Target, a carrier domain-containing protein from *Stenotrophomonas*: MNTELNLQDLRRLTAAHLGRPLEEIGSQQRLVEDLEIDSLEMHALLIQIEEAGGTLPDAEALRDVVTLADLYRAMVGPDAPPWSA
Binder, the starting minibinder of 65 residues: SNKRINLYKLLSEGFPKDLERMKEKFIREHGGEPSKEDMKEFIKKMESLKERHEEFQEEVERELQ

Predicted structure:
Amino acid sequence: MNTELNLQDLRRLTAAHLGRPLEEIGSQQRLVEDLEIDSLEMHALLIQIEEAGGTLPDAEALRDVVTLADLYRAMVGPDAPPWSA
Amino acid sequence: SNKRINLYKLLSEGFPKDLERMKEKFIREHGGEPSKEDMKEFIKKMESLKERHEEFQEEVERELQ
């Protein structure tokens, strides 16, 4: 039973949210500077992540989030499974 | 990595100007005359985003106290 969001799911949600091809959404791209996500789009994306079953980090943890991979790491904590890009 | 703009900064500082930009874009895309159904959907989206932003602000305020 695969009910938890993984990083690939996060990429798919982000691509759909931005209306862009999946291959353009790299996990190491900066959410603001590279993907050009604004604060409204980010709130909407966080809502979609929660609705898909993801657990959002608290506000303080967001200080460490610059890329989509950073967001995923903050969501799952230090026990996150290994990723392959 | 270079952490010039993190999500905390984006969400803390960007919401008012980005909300105004969203309203302007919505009106522009509908030629100044949105349908009733488009207006209802837009208002619902805007209210959901405002609620999410207020939750973030409350969490920030708790961290300061």

Carrier domains are small helical proteins that hold their cargo on a flexible arm attached to a conserved serine. The structures and the outcomes described here were all computed; nothing was measured at the bench.

The site on the target was mostly helical, with some loop. Its greasy part included L31, V32, L40, M42, L46, L62 and V65. Acidic residues lay around it: E33, D38, E50, E51, D58 and E60. R30 and R63 supplied positive charge.

The binder met this surface with two helices and a short loop. In the loop, I5 lay against the target's V32 and E33, and N6 reached R63. Helix 1 contributed L7, Y8, L10, L11 and F15, while helix 2 contributed L49, R52, H53, F56, E59 and E63. Each candidate below was compared with the working design, meaning the best binder found up to that point.

### Candidate 1: L7V

In the L7V variant, predicted recognition of the target was better. Position 7 sits at the start of the binder's helix 1. The leucine had touched the target's L31, M42, L62 and V65, and its backbone was hydrogen-bonded to the backbone of V65. The valine kept that hydrogen bond and every side-chain contact except the one with L31. A smaller greasy side chain probably fitted this spot better, though the contacts alone do not show why. L7V entered the working design.

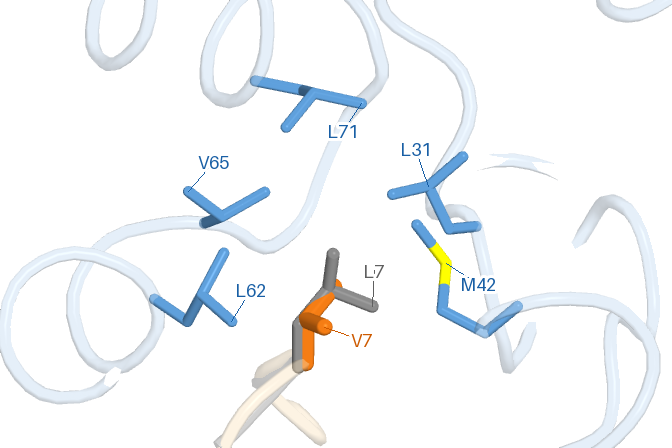
Close-up of L7V near the target's L31, M42, L62 and V65, with the old side chain in gray, the new one in orange and the target's residues in blue. Throughout, dashed lines are the polar contacts of just the one model drawn; some don't hold up in repeat predictions, and the text doesn't count them.

### Candidate 2: L11F

Evaluated next was L11F. This binder was predicted to bind more strongly than the working design. Position 11 lies in helix 1, where the leucine had rested on the target's S39, M42 and H43. The phenylalanine kept all three and also reached L46 and L62. Some contacts elsewhere disappeared, including a hydrogen bond from the backbone of binder F15 to S39 and one from the side chain of binder E63 to the backbone of E60. The larger hydrophobic surface at position 11 probably outweighed them. L11F joined L7V in the working design.

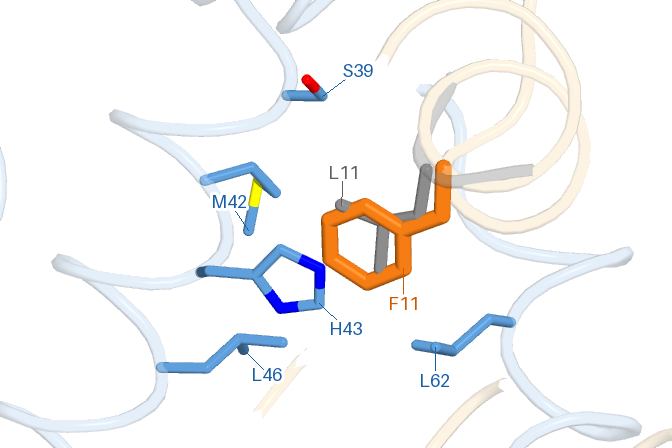
Close-up of L11F beside the target's S39, M42, H43, L46 and L62.

### Candidate 3: Y8F, L10K, F15L

Assessed together were Y8F, L10K and F15L; the binder was predicted to underperform the working design by a wide margin. All three positions are in helix 1. Y8 had contacted the target's A59, L62 and R63, L10 had covered V32, D38, S39 and M42, and F15 had lain on L40 and H43. In the new model the binder sat differently: F8 met H43 and I47, K10 met L62, and L15 held nothing steadily. Placing a charged lysine among greasy contacts may have contributed, but the three mutations cannot be separated. The working design stayed as it was.

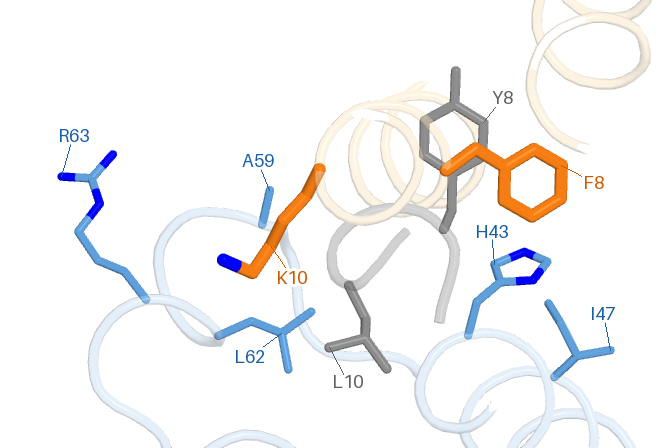
Close-up of Y8F and L10K, with the old binder laid onto the new pose, near the target's H43, I47, A59, L62 and R63.

### Candidate 4: R52F

In this binder, R52F was predicted to reduce binding sharply. Position 52 is in helix 2. By this stage the arginine rested on the target's H43 and I47 and formed a salt bridge with E50. The phenylalanine kept both neighbors and added L46 and L56, but it could not pair with E50. Losing that charge pairing is the likeliest reason, since greasy contact actually increased. R52 was retained.

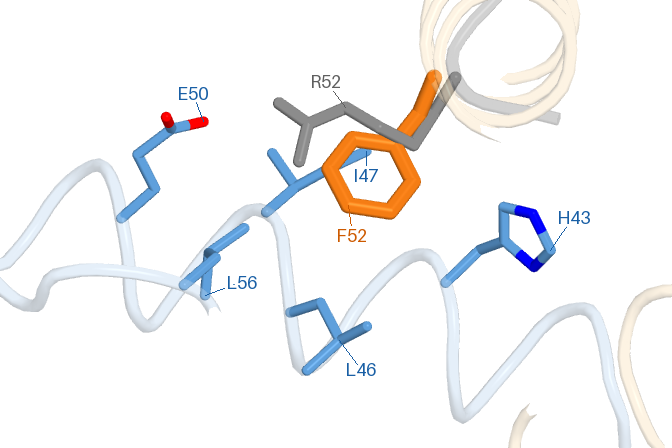
Close-up of R52F near the target's H43, L46, I47, E50 and L56.

### Candidate 5: I5S, N6H, S48L

Variant I5S, N6H, S48L, scored against the target: a large predicted loss in affinity. I5 and N6 sit in the loop before helix 1, and S48 is in helix 2. I5 had lain against the target's V32 and E33, with its backbone hydrogen-bonded to E33. The side chain of N6 had bonded to the backbone of R63, and S48 had only grazed I47. The model gave no trustworthy placement for the new residues, so there were no new contacts to compare. Swapping greasy I5 for small, polar serine may have hurt, but nothing here isolates it. The working design was unchanged.

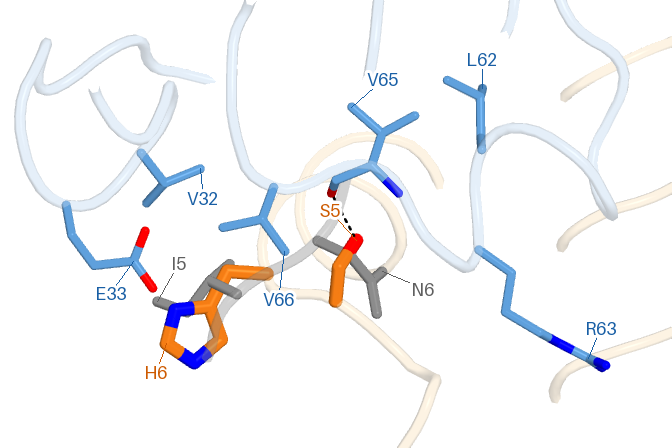
Close-up of I5S and N6H near the target's V32, E33, L62, R63, V65 and V66.

### Candidate 6: L19Y, R52I, E59R

L19Y, R52I and E59R may render the binder, relative to the working design, far less potent at binding the target, according to the prediction. L19 is in helix 1 and had made only slight contact with the target's L40. In helix 2, R52 had paired with E50, while E59 had touched D58 and A59 and hydrogen-bonded to the backbone of A59. The binding arrangement was too uncertain to read contacts from. Isoleucine cannot replace arginine's charge opposite E50, which may be part of the reason. None of the three mutations was kept.

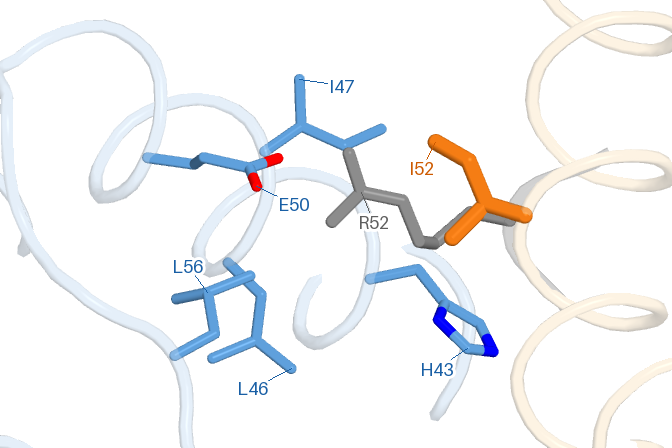
Close-up of R52I, with the variant laid onto the earlier design's pose, near the target's H43, L46, I47, E50 and L56.

### Candidate 7: F11Y, R52M, E59D

In the F11Y, R52M, E59D variant, predicted recognition of the target was far poorer. F11, in helix 1, had been surrounded by the target's S39, M42, H43, L46 and L62. R52 and E59, in helix 2, had held E50 and the backbone of A59 respectively. Again the model offered no reliable interface to inspect. Uncharged methionine would forfeit the salt bridge with E50, a plausible contributor, but the separate effects of F11Y and E59D remain unknown. The working design carried on without them.

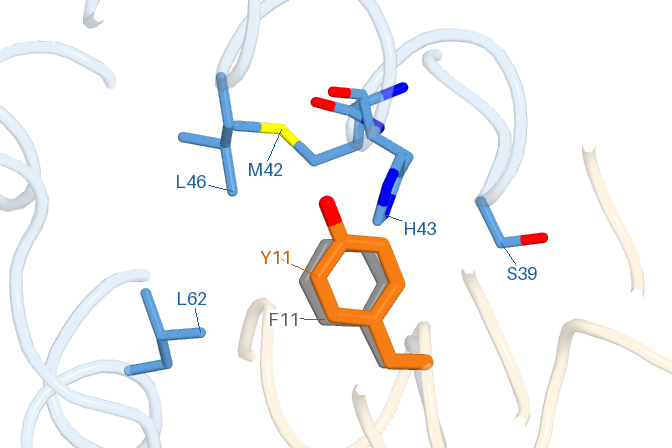
Close-up of F11Y near the target's S39, M42, H43, L46 and L62.

### Candidate 8: F11R

Evaluated here was F11R alone. This binder was predicted to bind far more weakly than the working design. The phenylalanine in helix 1 had touched the target's S39, M42, H43, L46 and L62. No dependable position could be assigned to the arginine. A positive charge is poorly suited to a spot lined by M42, L46 and L62, which probably explains the drop. F11 stayed.

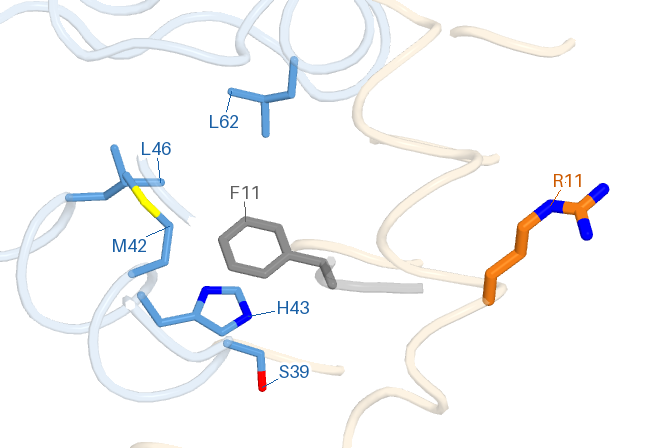
Close-up of F11R, with the variant laid onto the earlier design's pose, near the target's S39, M42, H43, L46 and L62.

### Candidate 9: H53Q, E59Q

Assessed as a pair were H53Q and E59Q; the binder was predicted to outperform the working design. Both positions are in helix 2. Q53 preserved the histidine's packing and hydrogen bond with the target's H43. Q59 likewise kept its contacts with D58 and A59 and the hydrogen bond to the backbone of A59, but no longer placed a negative charge near D58. Relief of that repulsion is a reasonable explanation, though the two mutations were not tested apart. Elsewhere, the backbone of binder R4 gained a hydrogen bond to the target's E33. Both mutations were carried forward.

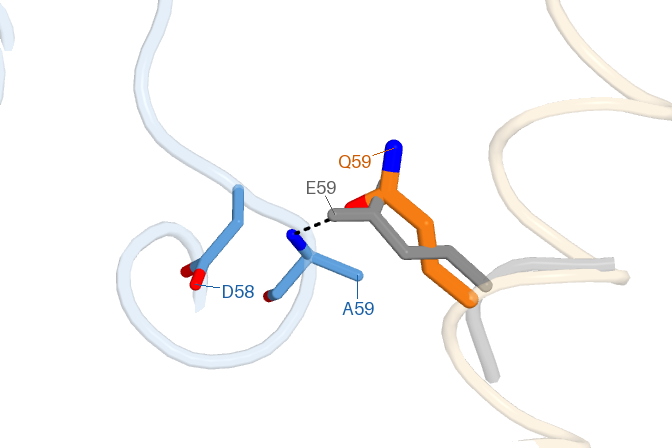
Close-up of E59Q beside the target's D58 and A59.

### Candidate 10: Y8G

In this binder, Y8G was predicted to reduce binding strongly. The tyrosine, near the start of helix 1, had lain against the target's A59, L62 and R63. It also had a hydrogen bond to R63 and a backbone-to-backbone one with L62. The glycine's surroundings could not be modelled with confidence. Glycine has no side chain to cover those three residues, which probably accounts for much of the loss. Y8 remained.

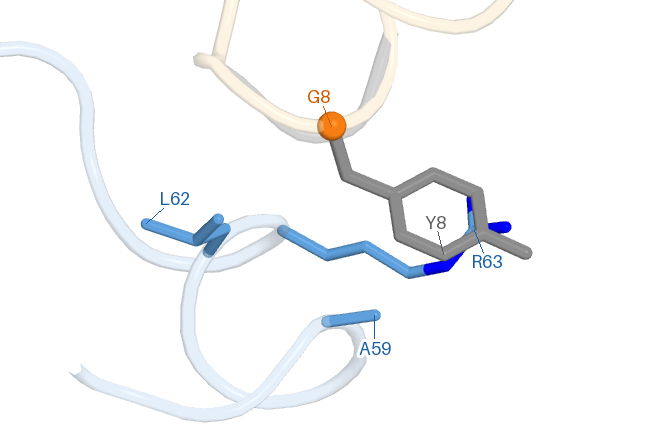
Close-up of Y8G near the target's A59, L62 and R63.

### Candidate 11: R4P

Variant R4P, scored against the target: about the same predicted affinity. Position 4 is in the loop ahead of helix 1. The arginine's backbone had been hydrogen-bonded to the target's E33. The proline lost that bond but rested on R30 and V66, while binder F15 lost its contact with S39. These gains and losses may roughly have cancelled. The working design kept R4.

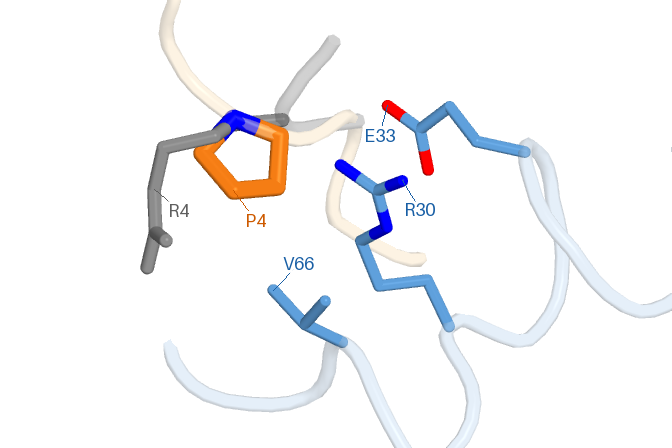
Close-up of R4P near the target's R30, E33 and V66.

### Candidate 12: S48K, K50A, E63M

S48K, K50A and E63M may render the binder, relative to the working design, more potent at binding the target, as predicted. All three positions are in helix 2. S48 had held nothing steadily; K48 touched the target's I47 and formed a salt bridge with E51. Position 50 had no steady contact before or after. E63 had sat near D58 and E60, two like charges, while hydrogen-bonding to the backbone of E60. M63 gave up that bond and rested on A59 and E60. Better charge matching at 48 and 63 may explain the gain, but the mutations came together. Binder Y8 also lost its hydrogen bond to R63. All three changes entered the working design.

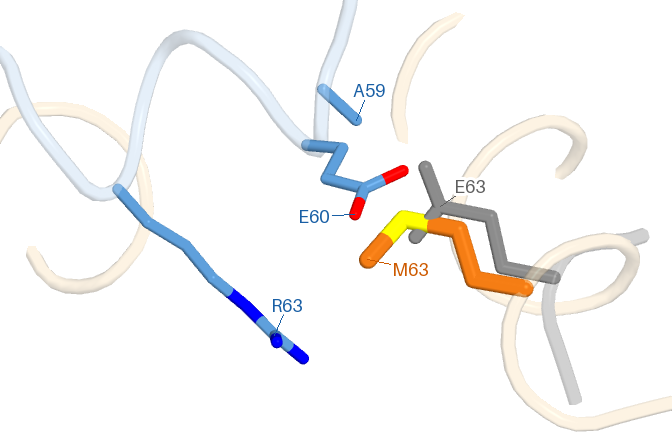
Close-up of E63M near the target's A59, E60 and R63.

### Candidate 13: L19R

In the L19R variant, predicted recognition of the target was far poorer. The leucine in helix 1 had made only a glancing contact with the target's L40, and the arginine made no steady contact at all. So small a change at the interface does not explain so large a drop. L19 was kept.

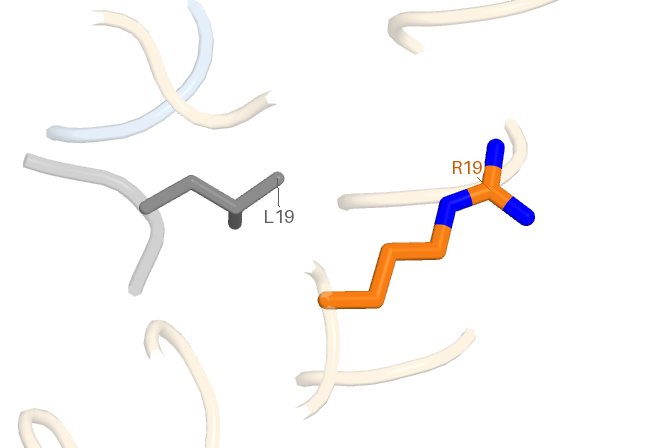
Close-up of L19R, with the old binder laid onto the new pose and no target residue close enough to be drawn.

### Candidate 14: N6S

Evaluated at the loop was N6S. This binder was predicted to bind about as strongly as the working design. The asparagine had touched the target's R63 and used its side chain to hydrogen-bond to that residue's backbone. The serine kept the touch but lost the bond, while binder M63 gained contact with R63. That new contact may have compensated. N6 stayed in the working design.

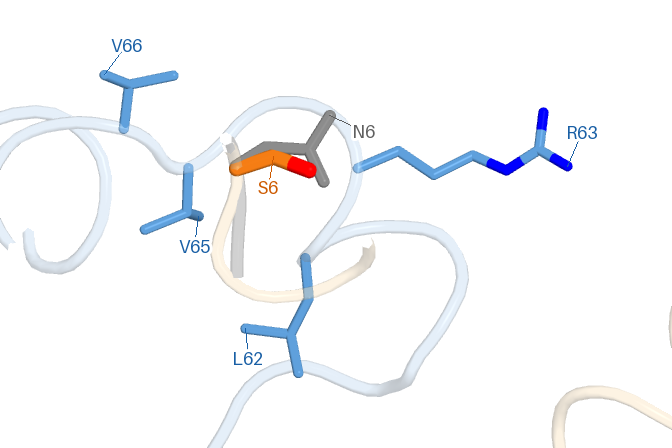
Close-up of N6S near the target's L62, R63, V65 and V66.

### Candidate 15: R4Y, N6D, L49Y

Assessed together were R4Y, N6D and L49Y; the binder was predicted to underperform the working design by a wide margin. R4 and N6, in the loop, had contacted the target's V66 and R63 respectively. L49, in helix 2, had covered L40, H43 and A44. The new side chains had no reliably modelled position. Tyrosine is bulkier and more polar than leucine, so L49Y may have fitted poorly, but the blame cannot be assigned. All three mutations were dropped.

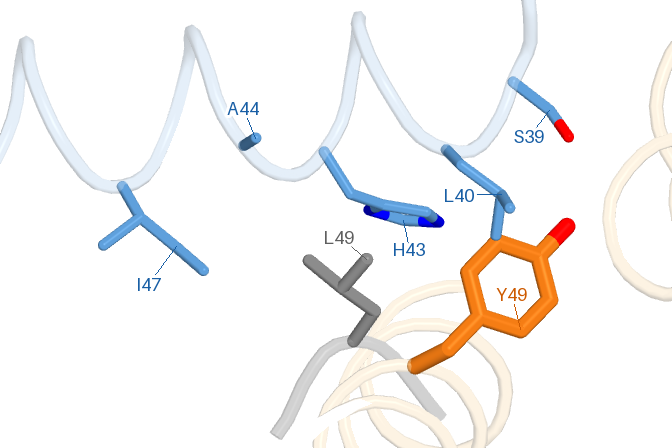
Close-up of L49Y, with the variant laid onto the earlier design's pose, near the target's S39, L40, H43, A44 and I47.

### Candidate 16: R4P

In this binder, R4P, now tried on the updated working design, was predicted to leave binding about the same. The loop arginine had rested on the target's V66. The proline kept that contact and added R30. One extra contact at this edge apparently counted for little. R4 was retained.

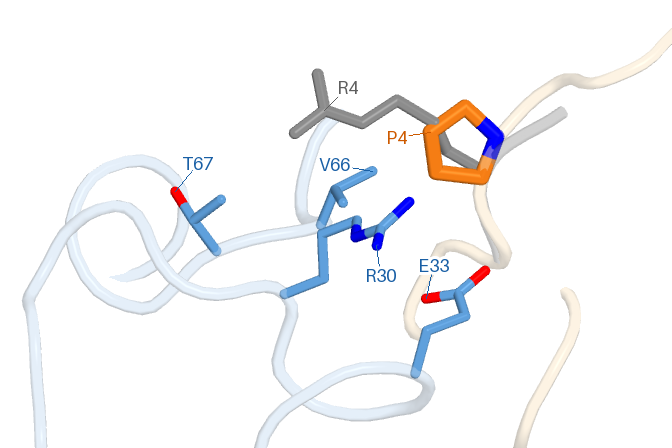
Close-up of R4P near the target's R30, E33, V66 and T67.

### Candidate 17: E33K

Variant E33K, scored against the target: about the same predicted affinity. This is the binder's own E33, in the loop between its helices, not the target's E33. Neither glutamate nor lysine held the target steadily, which fits the small effect even though the charge was reversed. Binder Y8 regained its hydrogen bond to the target's R63, without a clear benefit. The working design kept its glutamate.

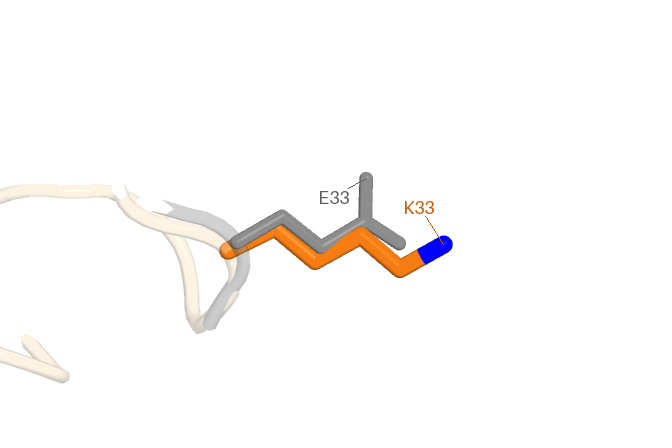
Close-up of E33K, with no target residue close enough to be drawn.

### The final design and its lessons

The best design was therefore the one reached with candidate 12, carrying L7V, L11F, S48K, K50A, H53Q, E59Q and E63M. It was predicted to be far better than the starting binder.

Final binder: SNKRINVYKLFSEGFPKDLERMKEKFIREHGGEPSKEDMKEFIKKMEKLAERQEEFQEQVERMLQ

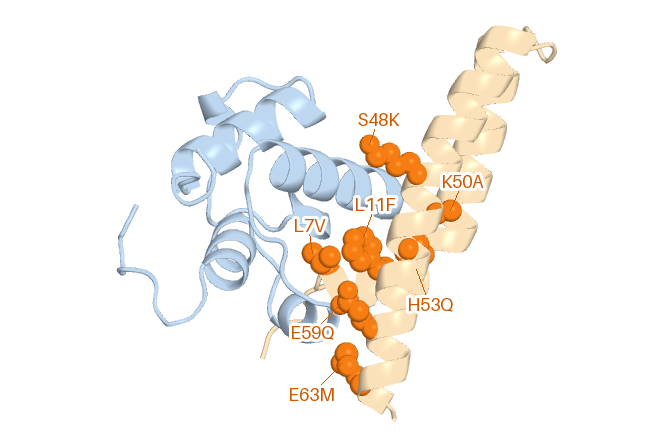
The whole final complex, with the target in pale blue, the binder in pale orange and the side chains that differ from the start shown as orange spheres.

The predictions favor a greasy helix 1 against this target. Valine suited position 7, and phenylalanine suited position 11, where it met M42, L46 and L62. Arginine at 11 should be avoided; tyrosine there is doubtful, having failed only in company. Y8 should keep its side chain over A59, L62 and R63, although its hydrogen bond to R63 seemed dispensable. L10 and F15 also cover the site, but were tested only together with Y8F.

On helix 2, the predictions favor charges that complement the target's acidic rim. Arginine at 52, opposite E50, was the clearest case: phenylalanine failed there alone, and isoleucine and methionine failed in combinations. Lysine at 48, facing E51, and uncharged side chains at 59 and 63, near D58 and E60, appeared in improved designs, but always alongside other mutations. L49 is best left greasy, with the same caution.

The loop was more forgiving. R4P and N6S changed little, as did E33K between the helices, though harsher loop combinations failed. Position 19 calls for care: arginine there was predicted to be very harmful, for reasons the contacts do not reveal.